# Nanobody replacements against ribosomal protein bS6

The target is small ribosomal subunit protein bS6.

Target sequence: MTKYEIMFILSTHLTDEEKKESVAKVEDILAKAGAQEISTEIMGERKLAYPIKKKENGYYVLTNFVIDGTKLIDVETKLNITESLLKYMIVKNEK

Starting nanobody binder, numbered sequentially along the chain: EVQLVESGGGLVQAGGSLRLSCVASGIDIEDNFMAWYRQPPGNERDWVATILGDMTMIADSVKGRFTVSRDNAKNTLYLQMNSLEPEDTATYYCWDDEDNIWGQGTLVTVSS

Folding the sequences together gives this model.
């Protein structure tokens, strides 16, 4: 089990409820893949320097989790079809 | 053609500071996830820091000691390394997410 972080960006056109649902969806994807110690920090709305999917702003969320690294491909597969995500990046953080 | 060129590495005593630079050409660093990784001798590359826009992420092992920044006018990414420890000895690489391009690396050696 190794510690990872995911930073993901949501459309600011989403309602507050839709943002909450999108965060919950990401957490559910992680949990269903066996992730533990899931902890989410809202970083907030920030201006994008370059339009992602024709958006000028993004809503940034950071989630820490611990998972068996062999399960990451399953997580990424489900994240890639999650329409509310403009972009995400998963990094391995400390052993 | 996208190119990333790191510089600023060298020999430094424990407790010291270094500032690494990564000059990019062929891309605008403002628009991409840019990151620093490091490869300690005989080990795999480890993530150090990421920047996109005004948003930064720093690895727990260096949080509070390292900061990442950029100068868009110079198209240059920086890594400020303070309170260096021998365990920070590694080749440091700049990375661009969009093209998955690495620089050639700059060696940092921290002596006790």
């Amino acid at each position: 089990m190794t510690k990872y972080e995911i930073m993901f960006i949501l459309s600011t056109h989403l309602t507050d409820e839709e943002k909450k649902e999108s965060v919950a969806k990401v957490e559910d994807i992680l949990a269903k893949a066996g992730a533990q110690e899931i902890s989410t920090e809202i970083m907030g709305e920030r201006k994008l320097a370059y339009p992602i999917k024709k958006k000028e702003n993004g809503y940034y969320v950071l989630t820490n989790f611990v998972i068996d690294g062999t399960k990451l491909i399953d997580v990424e597969t489900k994240l890639n079809i999650t329409e509310s995500l403009l972009k995400y990046m998963i990094v391995k953080n400390e052993k | 053609e996208v190119q990333l060129v790191e510089s600023g590495g060298g020999l430094v005593q424990a407790g010291g500071s270094l500032r690494l630079s990564c000059v990019a050409s062929g891309i605008d660093i403002e628009d991409n996830f840019m990151a620093w990784y490091r490869q300690p001798p005989g080990n795999e590359r480890d993530w150090v820091a990421t920047i996109l826009g005004d948003m930064t992420m720093i690895a727990d092992s260096v949080k509070g000691r390292f900061t990442v920044s950029r100068d868009n006018a110079k198209n240059t990414l920086y890594l400020q390394m303070n309170s260096l420890e021998p365990e920070d000895t590694a080749t440091y690489y700049c990375w661009d997410d969009e093209d998955n391009i690495w620089g050639q690396g700059t060696l940092v050696t921290v002596s006790s």

All structures and binding outcomes here are computed predictions, not measurements.

## Step 1: D97->V

What is your call on D97->V in the binder's CDR3: keep, cut, or indifferent?

Prediction: Cut; modelled binding worsens. D97 forms a salt bridge with target K87, which valine cannot make, and the variant has no reliable docked position. The parent, meaning the best design so far, remains the starting nanobody.

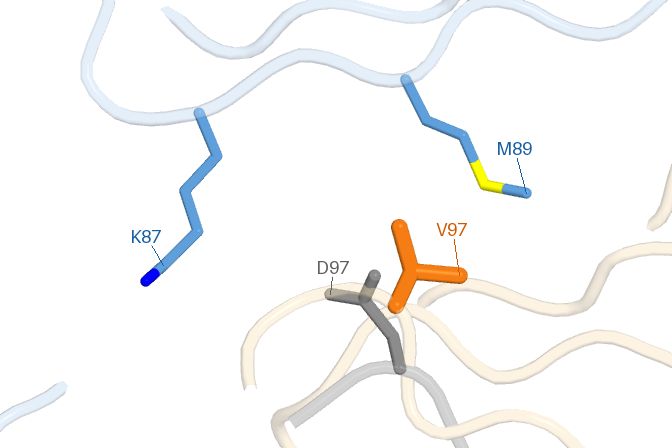
D97->V beside target K87 and M89, with the old side chain gray, the new one orange and target residues blue. Only one of the repeated predictions is pictured each time, with dashes for its possible hydrogen bonds; some don't hold up in repeat predictions, and the text doesn't count them.

## Step 2: L52->V

Would L52->V in CDR2 be considered affinity-maturing?

Prediction: Yes, predicted affinity rises. Both side chains rest against target Y60, and binder S61 gains contact with target K95. The shorter valine may fit this space more comfortably. It joins the parent.

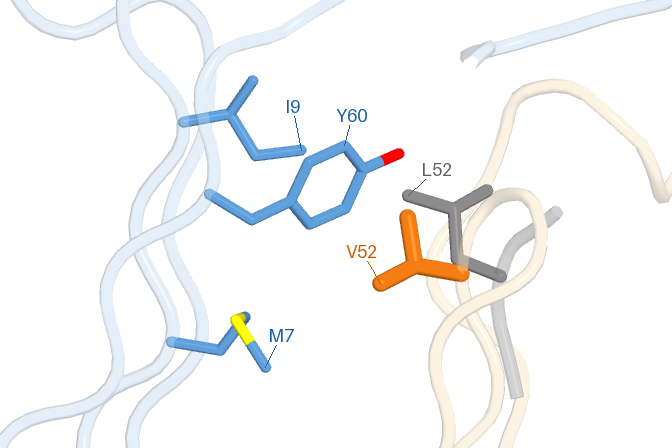
L52->V with target M7, I9 and Y60.

## Step 3: D97->G

How does D97->G in CDR3 affect recognition of the target?

Prediction: Computed recognition suffers greatly, so the parent stands. D97 now only grazes target Y88, yet the glycine variant cannot be placed with confidence. Glycine may leave the loop too flexible.

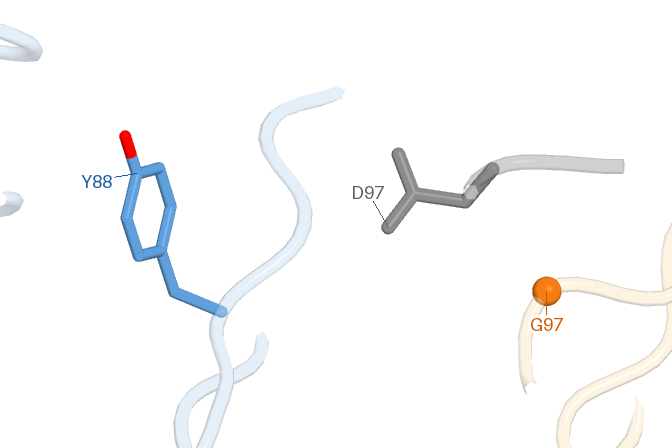
D97->G beside target Y88.

## Step 4: D97->N

Keep, cut, or indifferent: D97->N in CDR3?

Prediction: Keep; modelled binding improves greatly. Where aspartate only brushes target Y88, asparagine hydrogen-bonds to its backbone and lies against target M89. The amide can donate a hydrogen bond, which may explain its advantage over aspartate, valine and glycine. Binder E98 gains packing with target K87, while binder S61 and W95 release target K95 and M89, respectively. N97 joins the parent.

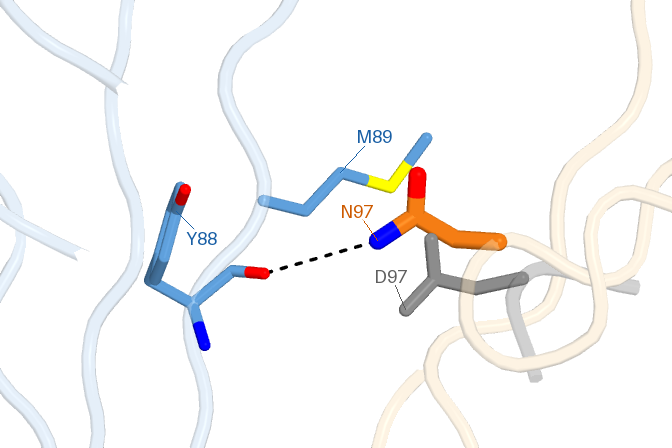
D97->N with target Y88 and M89.

## Step 5: D28->P

Does D28->P in CDR1 mature affinity?

Prediction: No, expected affinity stays about flat. A salt bridge to target K53 gives way to packing against target Y50, and binder D31 meets target A49. These changes may offset each other. The parent keeps D28.

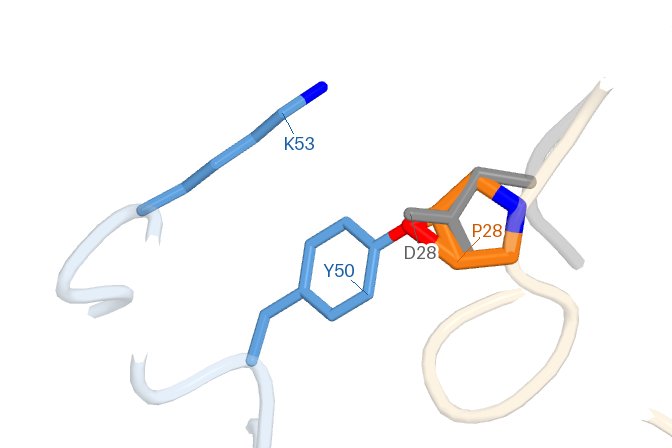
D28->P near target Y50 and K53.

## Step 6: F33->I/E98->D

What does F33->I/E98->D, in CDR1 and CDR3, do to recognition?

Prediction: Modelled recognition suffers, and neither replacement is adopted. F33 spans target M7, I9, K87, Y88 and M89; isoleucine loses I9 and Y88, although binder V52 gains target M7. Either acid at binder position 98 pairs with target K87. Reduced aromatic coverage is a plausible cause, but the pair does not isolate it.

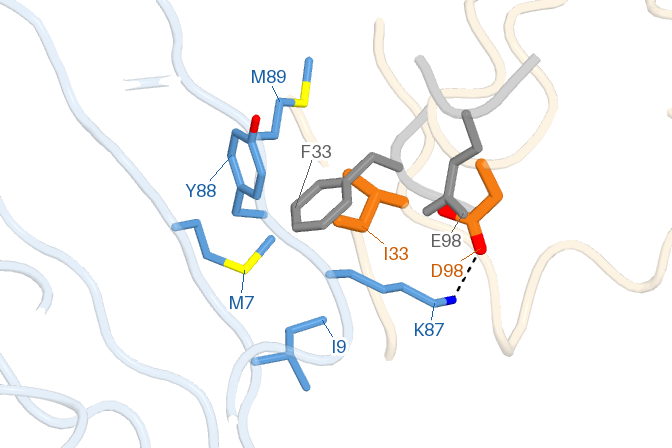
F33->I/E98->D with target M7, I9, K87, Y88 and M89.

## Step 7: G53->Q/E98->D

Would you keep, cut, or be indifferent to G53->Q/E98->D, in CDR2 and CDR3?

Prediction: Keep; computed binding improves. G53 scarcely reaches target A49 and Y60, whereas glutamine lies against target R46 and Y60 and hydrogen-bonds to the latter. D98 preserves the salt bridge to target K87. Binder D28 also engages target Y50, and binder D31 meets target A49. Glutamine's reach may help, but credit belongs to the pair, and both enter the parent.

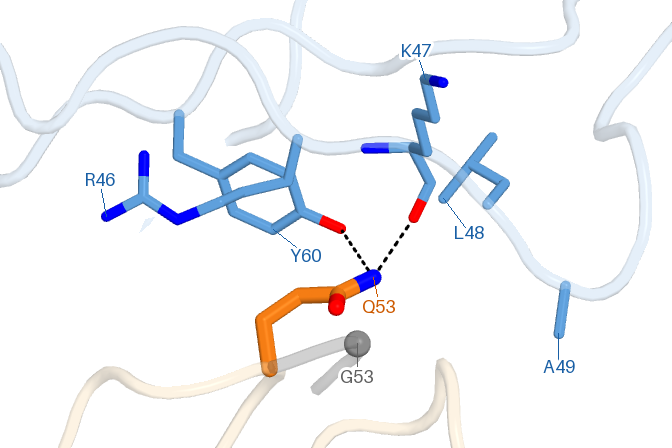
G53->Q among target R46, K47, L48, A49 and Y60.

## Step 8: T50->V

Is T50->V in CDR2 an affinity-maturing replacement?

Prediction: No, it sharply erodes predicted affinity. Binder T50 sits against target M89, and the valine variant yields no trustworthy bound arrangement. The side chains are similar in size, suggesting that threonine's hydroxyl matters, though the contacts do not show how. Threonine stays.

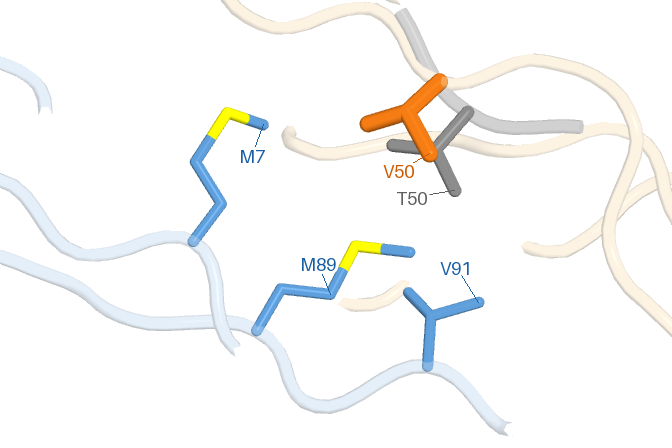
T50->V with target M7, M89 and V91.

## Step 9: D28->I/F33->I

How does recognition respond to D28->I/F33->I in CDR1?

Prediction: Modelled recognition suffers badly, leaving the parent unchanged. Binder position 28 loses its hydrogen bond and packing with target Y50, and I33 retains only target K87 and M89. Binder D31 and Q53 also release target A49 and Y60, respectively, so the pair seems to loosen both CDR1 and CDR2.

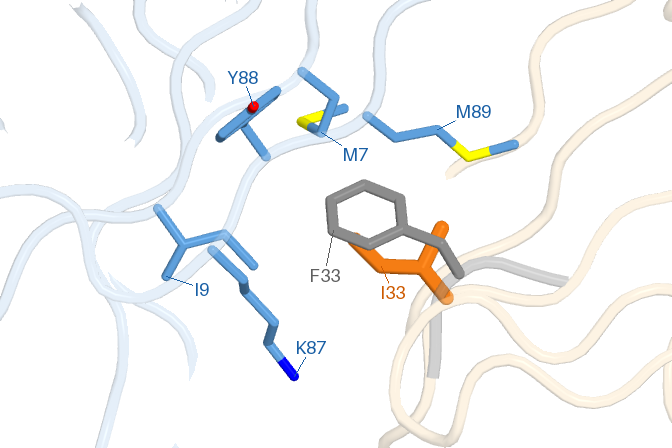
F33->I with target M7, I9, K87, Y88 and M89.

## Step 10: V52->L

Keep, cut, or indifferent: V52->L in CDR2?

Prediction: Cut; expected binding is far worse. Valine touches target M7 and Y60, while leucine touches I9 and Y60. Binder Q53 gains target L48, but binder D28 and E30 lose target Y50 and A49, respectively. Consistent with step 2, the extra bulk may shift how the binder sits.

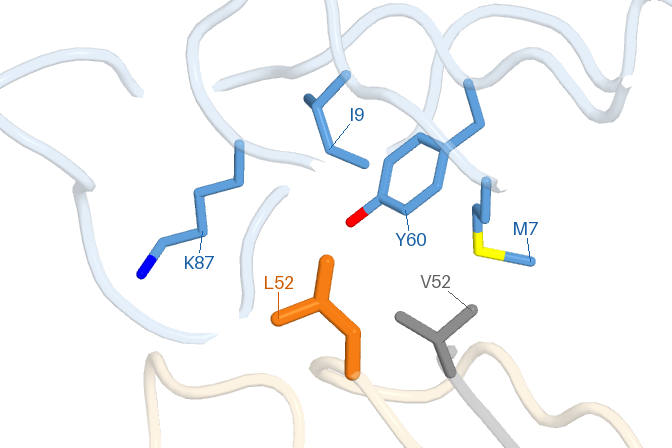
V52->L with target M7, I9, Y60 and K87.

## Step 11: A35->G

Would A35->G in CDR1 count as affinity maturation?

Prediction: No, computed affinity is essentially flat. Alanine only skims target M89, so probably little is lost when glycine makes no lasting contact. New packing by binder D54, M57 and W95 brings no clear benefit. The parent keeps A35.

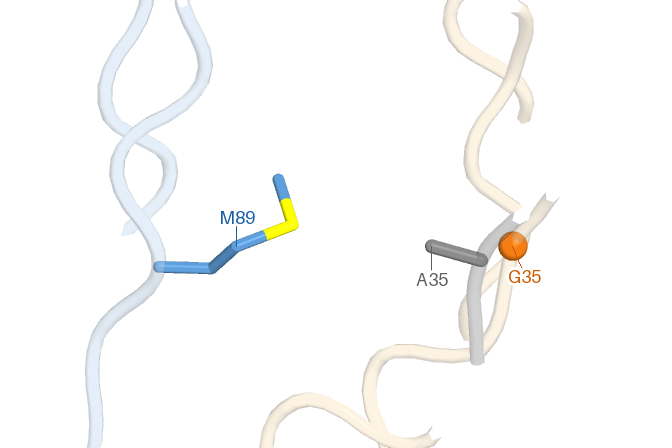
A35->G beside target M89.

## Step 12: D54->S/A59->G

What is the effect of D54->S/A59->G in CDR2 on recognition?

Prediction: Modelled recognition falls steeply, and the parent stands. The salt bridge from D54 to target R46 dwindles to a glancing contact, while either residue at binder position 59 hardly reaches target N93. Binder Q53 and D28 also lose target R46 and Y50, respectively. The missing charge is a likely cause, though added flexibility could contribute.

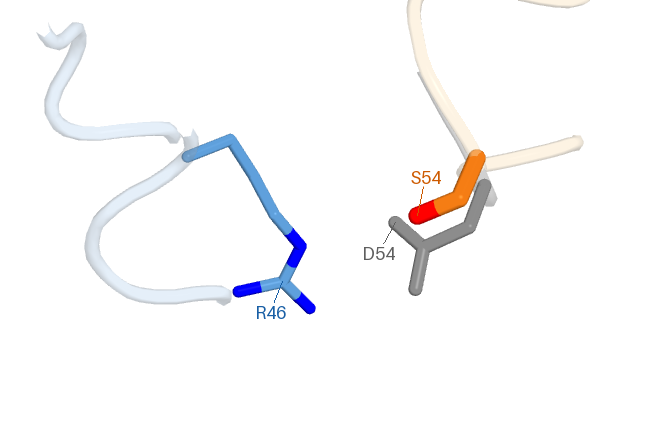
D54->S beside target R46.

## Step 13: D28->P/I58->P

What is your call on D28->P/I58->P, in CDR1 and CDR2?

Prediction: Cut; predicted binding worsens. P28 touches target Y50 without aspartate's hydrogen bond, and P58 loses isoleucine's faint contact with target N93. Binder Q53 and M57 release target Y60 and E5, respectively. Since P28 alone is neutral in an earlier parent, backbone distortion by P58 is a reasonable suspicion.

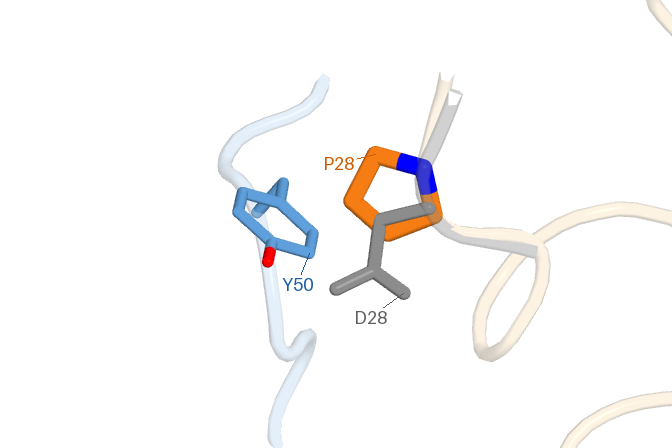
D28->P beside target Y50.

## Step 14: T50->W

Does T50->W in CDR2 mature affinity?

Prediction: No, expected affinity erodes severely. Tryptophan keeps threonine's contact with target M89, adds target M7 and V91, and hydrogen-bonds to target E5. However, binder M57 loses target M7, and binder D60 loses packing and a hydrogen bond with target N93. The large ring may wedge these neighbours away.

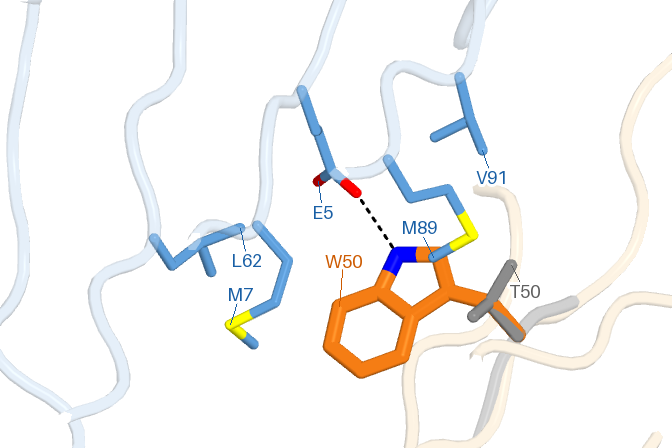
T50->W among target E5, M7, L62, M89 and V91.

## Step 15: D54->N

How well does the binder recognise its target after D54->N in CDR2?

Prediction: Computed recognition is far poorer, so D54 stays. The salt bridge to target R46 becomes a hydrogen bond, and binder D28 and D31 lose their hydrogen bonds to target Y50. Asparagine nearly matches aspartate in shape, so charge appears to be what counts, in line with step 12.

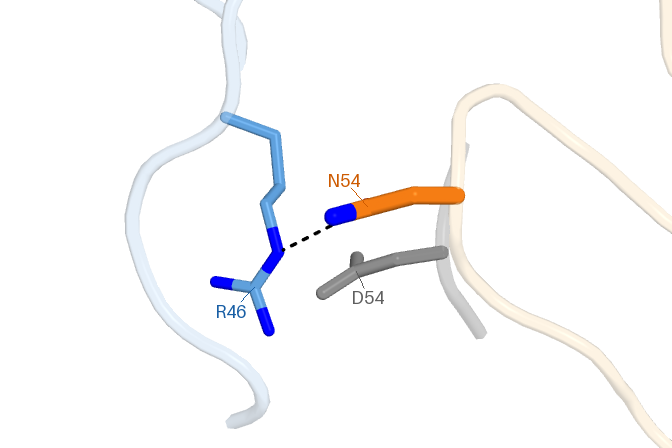
D54->N beside target R46.

## Step 16: D28->N

Keep, cut, or indifferent: D28->N in CDR1?

Prediction: Indifferent; modelled binding is about flat. Asparagine gives up the hydrogen bond and packing with target Y50 and finds no stable partner, suggesting that these contacts are dispensable. The parent retains D28.

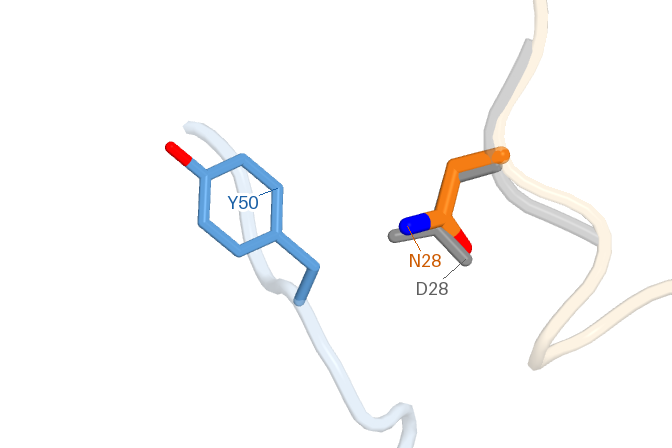
D28->N beside target Y50.

## Step 17: M55->R/D98->E

Would M55->R/D98->E, in CDR2 and CDR3, be affinity-maturing?

Prediction: No, predicted affinity drops sharply, and the parent stands. M55 nestles among target M7, M43, R46 and Y60, and D98 pairs with target K87; the variant has no dependable placement. Arginine may be unwelcome in a largely nonpolar patch beside positive R46, although its effect is not isolated.

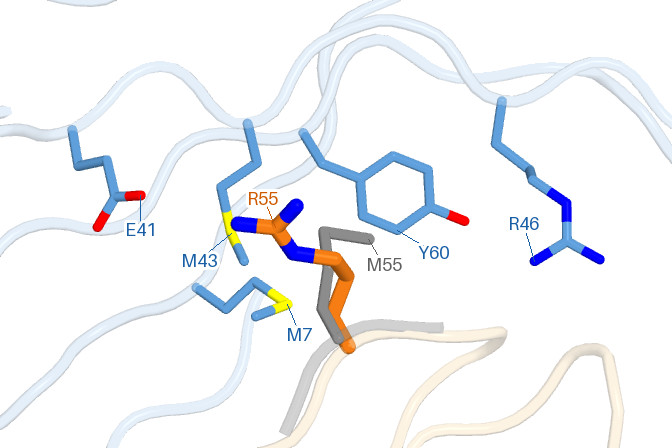
M55->R among target M7, E41, M43, R46 and Y60.

## The final design

The best design carries L52->V/G53->Q/D97->N/E98->D. It is predicted to bind far better than the starting nanobody, with a confidently modelled interface.

Final sequence: EVQLVESGGGLVQAGGSLRLSCVASGIDIEDNFMAWYRQPPGNERDWVATIVQDMTMIADSVKGRFTVSRDNAKNTLYLQMNSLEPEDTATYYCWDNDDNIWGQGTLVTVSS

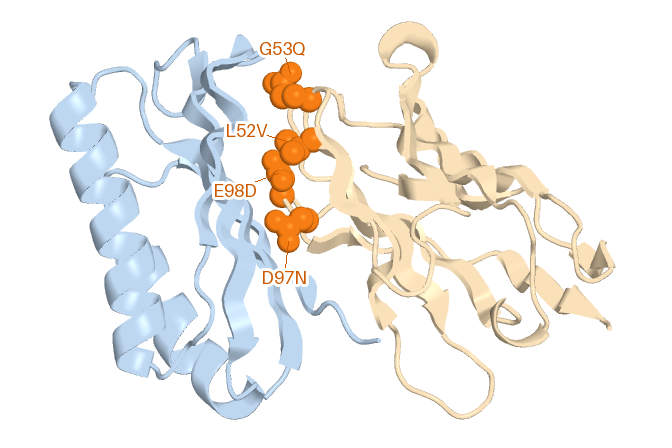
The final complex, with the target pale blue, the binder pale orange and side chains that differ from the start as orange spheres.

## What bS6 wants from a binder

The predictions favor close packing over the target strands bearing M7, Y60 and M89. On the binder, that means threonine at 50, compact valine at 52, and probably aromatic F33 and nonpolar M55, though those two are changed only in pairs. Binder W47, M57 and D60 also sit in the interface but are untested.

Around this core, the predictions favor a negative charge at binder position 54 for target R46, an amide at 97 for the backbone of target Y88, and binder Q53 together with D98, facing target Y60 and K87. Binder positions 28 and 35 tolerate the single replacements tried.

They disfavor neutralising binder position 54, leucine at 52, valine or tryptophan at 50, and valine or glycine at 97. Arginine at 55 and proline at 58 are also suspect. Added contacts at one position appear to be a poor bargain when they displace established ones nearby.